# An antibody Fv against a seryl-tRNA synthetase-like protein

The target is a bacterial seryl-tRNA synthetase-like protein, or possibly one domain of it. Its site combines a glutamate-rich strand with neighbouring strands, loops and a helix.

Target sequence: MENNDRMKWEIVEHLGTISESKNHWTREVNIVSWNGREPKLDIRSWDPTHERMDRGSGTFTNEEAKTLSRILNEYYGGANK

Starting Fv: VH: QVQLVQSGAEVKKPGSSVKVSCKASGGSIFKKAISWVRQAPGQGLEWMGWILPVKDITNYAQKFQGRVIITADESSNTAYMELNSLKSEDTAVYYCAKAKEVTYTGGTPRVNLIFDIWGQGTMVTVSS VL: DIVLTQTPLSLPVSLGDQASISCRSSQSVVGSNGITYLHWYLQKPGQSPKLLIYKLSRRASGVPDRFSGSGSGTDFTLKISRVEAEDLGVYFCSQDTKSQTATFGAGTKLELK

Here is the predicted structure of the unmutated complex.
Amino acid sequence: MENNDRMKWEIVEHLGTISESKNHWTREVNIVSWNGREPKLDIRSWDPTHERMDRGSGTFTNEEAKTLSRILNEYYGGANK
Amino acid sequence: QVQLVQSGAEVKKPGSSVKVSCKASGGSIFKKAISWVRQAPGQGLEWMGWILPVKDITNYAQKFQGRVIITADESSNTAYMELNSLKSEDTAVYYCAKAKEVTYTGGTPRVNLIFDIWGQGTMVTVSS
Amino acid sequence: DIVLTQTPLSLPVSLGDQASISCRSSQSVVGSNGITYLHWYLQKPGQSPKLLIYKLSRRASGVPDRFSGSGSGTDFTLKISRVEAEDLGVYFCSQDTKSQTATFGAGTKLELK
């Protein structure tokens, strides 16, 4: 009997990496399609091979927030208006 | 930011091989895709292949399949390109370049060949 | 392979001119996800290529807003609104629409009259 809880994802674009943990997971800003749905901005950590992920969200250090701001401004800012 | 520094110029005879190194600093190449692109004198750019070290996969342009070997060493943060059975037509500047992004569908990588960081180039001259 | 044809091969200009460089692809460079996989590089004399524009119209970090990319389907244009001396060199378009491989145009040399 197949497990109906299996989630499918496609990272359509990688916008940048906010930080990397000691175990080499990266906290990333991506455009992601979940189960074939419209791609949306997604912030979460991924393992080095991009086969596993955390639940996303959480708190940011000040340095992570500055990096996130730069990533978002590059993608959504004046050049892409 | 990652910087890529390549090994020095080489002069080779036809039929021999060359191995060019591309050492990264300011960040690891392990999770990045590294391409090799060459440019014959006065000519345009020609993509040769890439490596994605974290997945231990390579892809080569059909023209170079069987002659090119692209490898990476995580401990030295260095990528390598070896070109075998050299001909005079292989005289060129060889560049390593980092892909701006790698994306994933369920863990399967898609290497987007947009080169945001380039090495300084390595001149390889093949002459008899 | 998708062939990219650039015109002109040489573009003489005066400083302050507007310049336009064309890139035409033999096939569509638009992926099923709607992304246009058409990119532009500048190679200044004696230097490595430098990314200018990616995915049709997005400026790479540090690229001045006098550079713009546009186009659709198979016909693409790089515009420089006011040419400066630092803009001289060879411009290449590239595409990577089919993942795993890339091709380049032959280049357009932007040079002083």

Numbering is sequential along each chain. All structures and binding effects are computed rather than measured, and may be mistaken.

Initially, CDR-H3 follows the target's W9–H14 strand, and the light chain forms salt bridges with target E13. CDR-H1 reaches target E20 and H24, while CDR-H2 meets the P48–E51 loop. Each mutant is built on the running best and compared with it.

## CDR-H3 and the surrounding loops

Heavy-chain G106Q is predicted to improve binding. Glycine offers only a backbone hydrogen bond to target W9. Glutamine keeps it, adds hydrogen bonds to W9 and packs against target K8 and W9, while heavy-chain Y104 also settles against W9. A long side chain ending in an amide seems to suit this spot, supplying both surface and polar groups. The mutant becomes the running best.

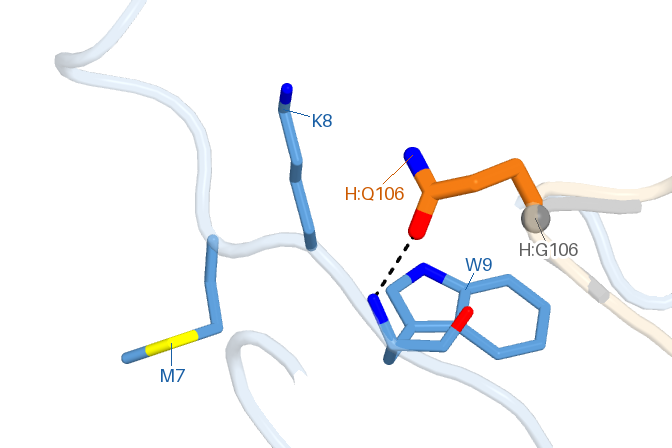
Heavy-chain G106Q near target M7, K8 and W9, with the old side chain gray, the new one orange and target residues blue. The close-ups each come from a single predicted structure, whose polar contacts are dashed; a bond that most other predictions lack is treated as absent in the text.

With heavy-chain V54H, Y104I and Q106M, predicted affinity falls sharply. The complex cannot be modelled reliably, so the new contacts are unknown. The substitutions replace the valine against target P48, the ring against W9 and H50, and the amide bonded to W9; any could matter.

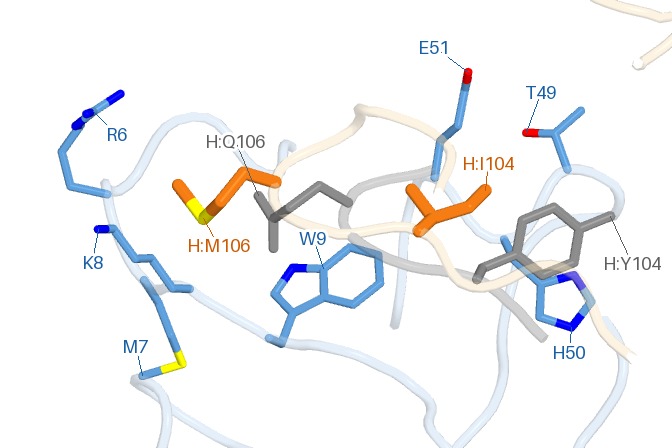
Heavy-chain Q106M and Y104I near target K8, W9 and H50.

Heavy-chain K31N with light-chain K55R is expected to hurt greatly. Lysine 31 forms a salt bridge with target E20 and a hydrogen bond to the H24 backbone, whereas the shorter, neutral asparagine only grazes T26. Arginine 55 preserves the bridge to target E13, making K31N the likelier cause, although CDR-L1 also loses its packing against V12 and E13.

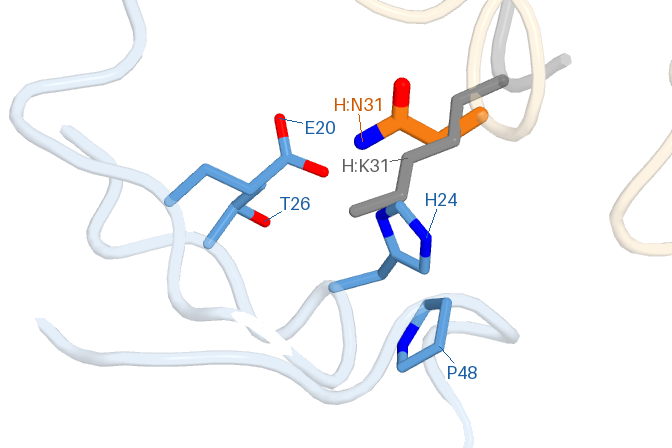
Heavy-chain K31N among target E20, H24, T26 and P48.

Heavy-chain K32E and T105R, together with light-chain Y37R, are predicted to be helpful. Position 105 lies against target E10 before and after, and the other two positions have no stable contact. Heavy-chain V54 gains packing with target T49. Extra positive charge near the acidic strand may contribute, but no new salt bridge appears and no substitution is isolated. All three are carried forward.

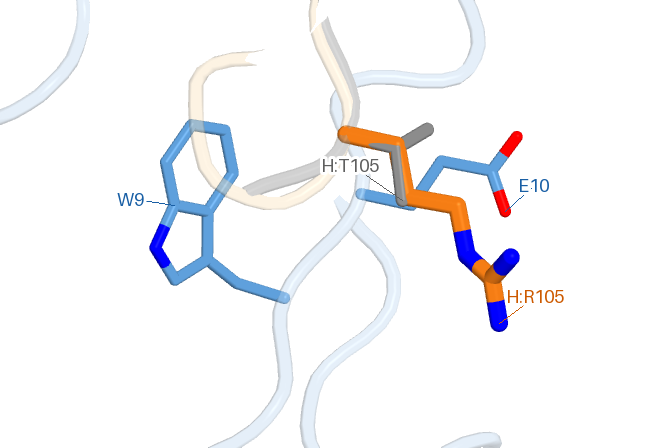
Heavy-chain T105R beside target W9 and E10.

## The target's P48–E51 loop and its neighbours

The mutant with heavy-chain Y104W and light-chain N33Q is predicted to bind more weakly. Tryptophan adds a hydrogen bond to target H50 and packing with T49, but leaves W9. Glutamine adds a hydrogen bond to target E10. Despite these and other new bonds, heavy-chain K55 loses its salt bridge to target E51 and its bond to the T49 backbone. The larger ring may disturb the fit between this loop and CDR-H2.

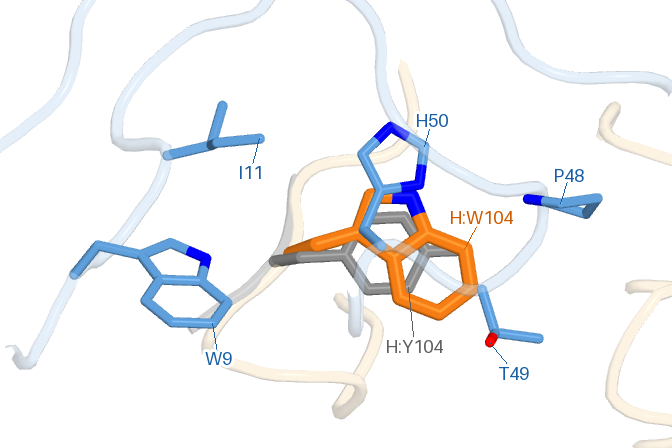
Heavy-chain Y104W near target W9, I11, T49 and H50.

Heavy-chain K55Q with light-chain R58L is predicted to impair binding severely, and no trustworthy pose emerges. The original residues form salt bridges with target E51 and E13, respectively. Neither replacement is charged, so weaker attraction to the acidic site is a reasonable inference.

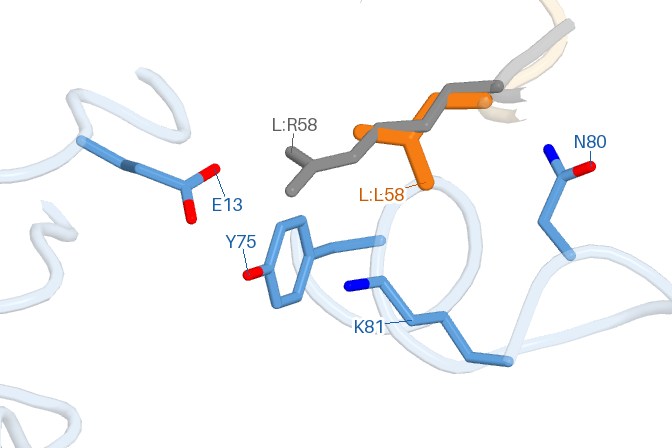
Light-chain R58L near target E13 and Y75.

For heavy-chain K100F and G107V, predicted affinity drops steeply. Again the pose is uncertain. The lysine only brushes target E74, and the glycine skims W9 and T49–E51. Phenylalanine removes a charge near an acid, while branched valine may crowd the target or restrict the CDR-H3 backbone.

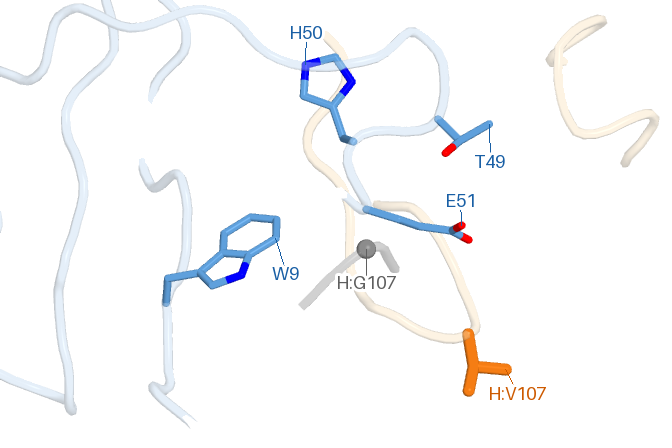
Heavy-chain G107V, laid onto the earlier pose, near target W9, T49, H50 and E51.

## The edges of the interface

Heavy-chain S28T, F30Y and I57L are predicted to be harmless, leaving binding about the same. These conservative substitutions fall at CDR-H1 and CDR-H2 positions without lasting target contacts, and the new tyrosine merely grazes target P48. They are not kept.

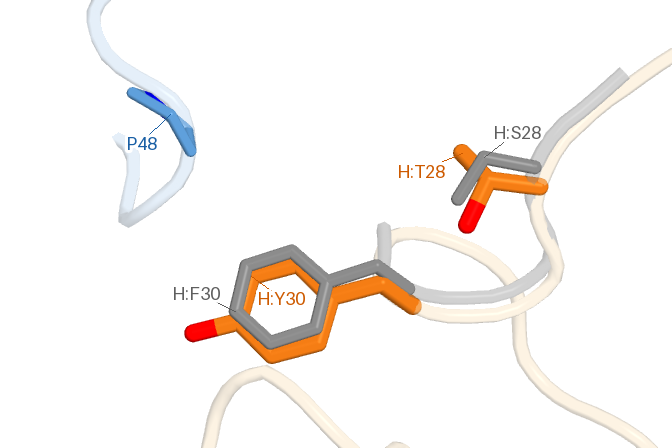
Heavy-chain F30Y and S28T, with target P48.

Heavy-chain N112R with light-chain D96N is expected to help. Neither position, in CDR-H3 and CDR-L3 respectively, makes a stable target contact before or after. Elsewhere, light-chain Y54 gains a hydrogen bond to target E74, and light-chain R58 packs against Y75. Both substitutions make the Fv more positive and might also reposition its loops, so the effect appears indirect. Both join the running best.

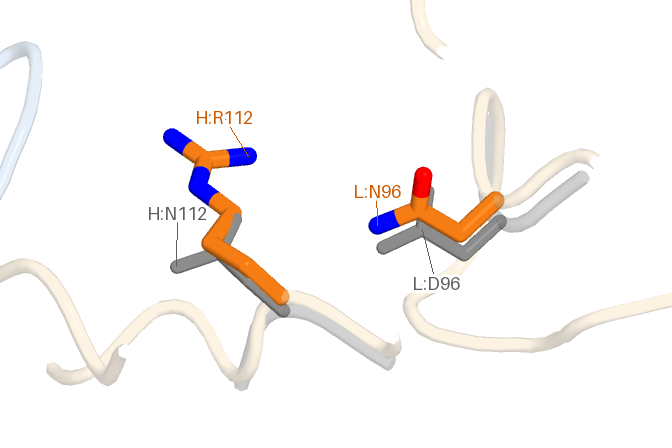
Heavy-chain N112R and light-chain D96N, with no target residue close enough to draw.

## Around the target's W9–H14 strand and the helix

Heavy-chain K31E and Y104D, combined with light-chain R59Q, are predicted to be very harmful. No dependable pose is found. K31E reverses the charge facing target E20, Y104D replaces the ring against W9 and H50 with an acid, and R59Q removes a charge lying loosely near E74. All three could worsen electrostatics at this acidic site.

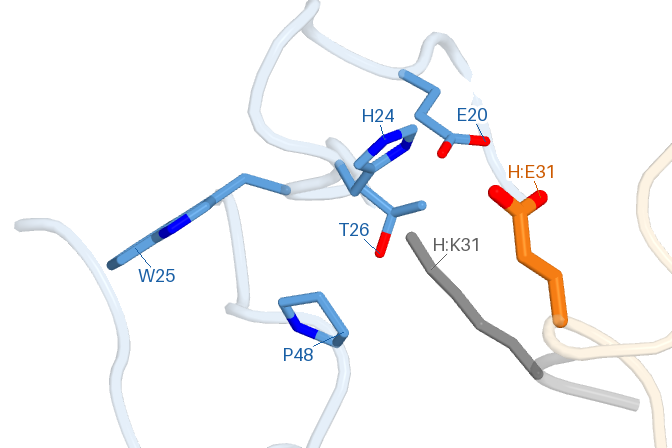
Heavy-chain K31E, laid onto the earlier pose, near target E20, H24 and P48.

Reverting three positions with heavy-chain E32K, R105T and Q106G is predicted to impair binding. Glycine retains backbone bonding to target W9 but loses the glutamine's side-chain contacts, and heavy-chain Y104 leaves W9. Threonine only brushes target E10, and position 32 stays out of contact. This agrees with the predicted benefit of G106Q alone.

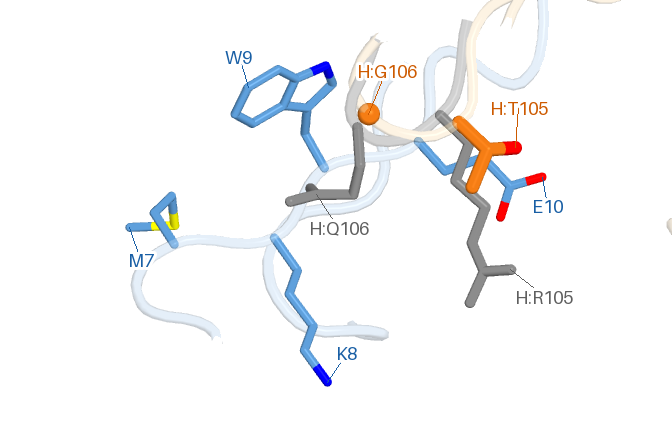
Heavy-chain Q106G and R105T beside target K8, W9 and E10.

Predicted affinity falls with heavy-chain E101D plus light-chain N33T and R58P. The shorter aspartate loses the hydrogen bond to the target's H14 backbone, while threonine still packs against V12. Proline gives up both the E13 salt bridge and the Y75 packing. Target E74 also loses its bond to light-chain Y54 and the salt bridge that heavy-chain K100 makes in the running best, suggesting a loosened hold on both strand and helix.

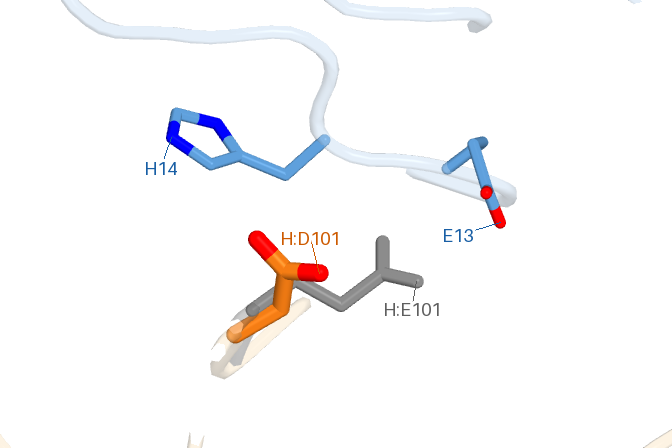
Heavy-chain E101D beside target E13 and H14.

With heavy-chain Y104M and light-chain S57Y, the Fv is predicted to bind far more weakly. Methionine keeps the backbone bond to target I11 and the packing with W9 and H50, even adding packing with I11. The new tyrosine only skims target A79–K81. These contacts do not explain so large a loss.

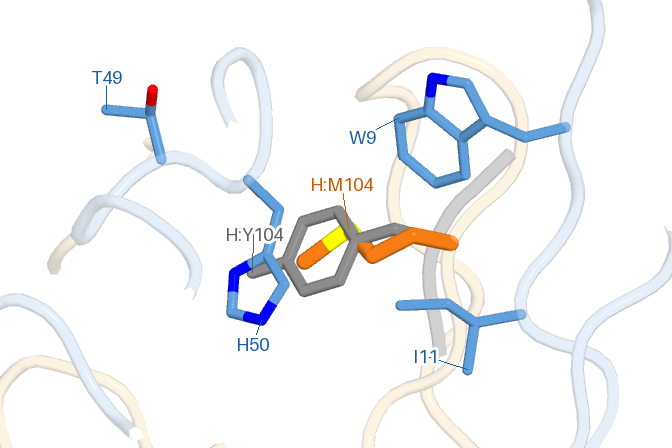
Heavy-chain Y104M among target W9, I11 and H50.

Heavy-chain E101H and R105K, with light-chain R37K, are expected to hurt badly. Histidine keeps the bond to the target's H14 backbone but no longer packs against that residue. Lysine 105 still lies against target E10, and position 37 loses a faint touch on V12. CDR-L1 packing with V12 and E13 disappears, as does the light-chain Y54 bond to E74. A shifted light chain may therefore contribute.

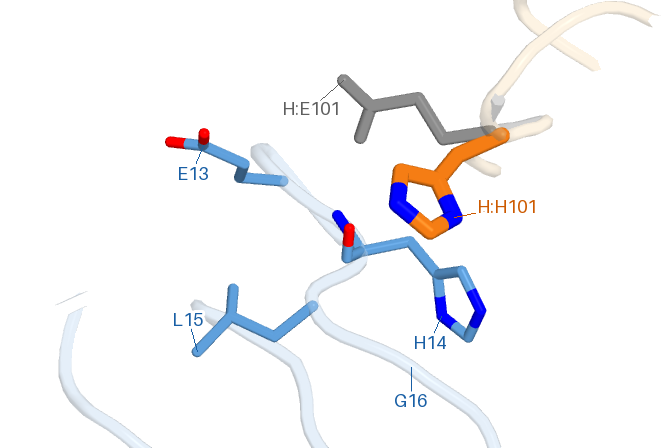
Heavy-chain E101H near target E13, H14 and L15.

Light-chain L56A leaves predicted affinity essentially unchanged. Although this position lies in CDR-L2, neither leucine nor alanine holds a target contact, which probably explains the tolerance. The running best keeps leucine.

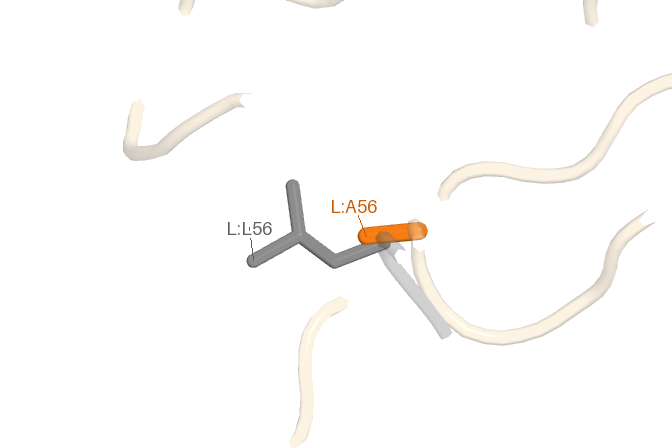
Light-chain L56A, with no target residue close enough to draw.

Heavy-chain K100Q and T103V, alongside light-chain S57G, are predicted to be harmful. Valine packs against target I11 and E13 as threonine does, and glycine loses only a glancing contact with A79. Neutral glutamine forfeits the salt bridge to target E74, and light-chain Y54 and R58 lose their contacts with E74 and Y75. Release of the helix is the likeliest explanation.

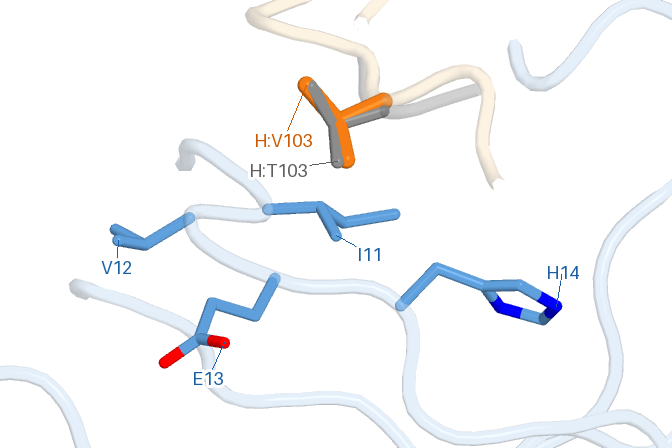
Heavy-chain T103V beside target I11, V12 and E13.

## What the target wants

The overall best design carries heavy-chain K32E, T105R, G106Q and N112R, and light-chain Y37R and D96N. It is predicted to bind far more tightly than the start, with a confidently modelled interface.

Final Fv: VH: QVQLVQSGAEVKKPGSSVKVSCKASGGSIFKEAISWVRQAPGQGLEWMGWILPVKDITNYAQKFQGRVIITADESSNTAYMELNSLKSEDTAVYYCAKAKEVTYRQGTPRVRLIFDIWGQGTMVTVSS VL: DIVLTQTPLSLPVSLGDQASISCRSSQSVVGSNGITRLHWYLQKPGQSPKLLIYKLSRRASGVPDRFSGSGSGTDFTLKISRVEAEDLGVYFCSQNTKSQTATFGAGTKLELK

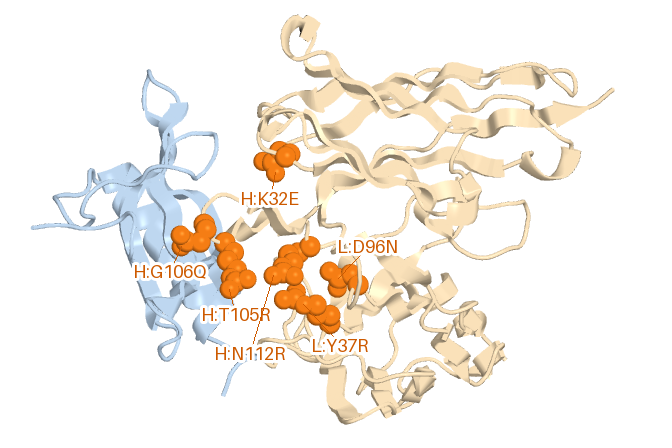
The final complex, with the target pale blue, the binder pale orange and side chains that differ from the start as orange spheres.

The predictions favor a CDR-H3 that hydrogen-bonds along the target's W9–H14 strand. Heavy-chain position 106 suits glutamine, which packs and bonds at target W9; this is the only gain traced to a single substitution. Position 104 appears to prefer tyrosine against W9 and H50, and position 101 a glutamate reaching the H14 backbone, although their alternatives all come with other substitutions.

Around this core, the predictions favor long, positive side chains facing the target's glutamates: heavy-chain K31 at E20, K55 at E51, R105 at E10 and K100 at E74, and light-chain K55 and R58 at E13. Light-chain Y54 and R58 add polar and packing contacts to the helix.

They argue against neutralizing or reversing these charges, replacing heavy-chain Y104, or returning position 106 to glycine. Extra contacts alone do not ensure better predicted binding, especially when existing salt bridges are lost.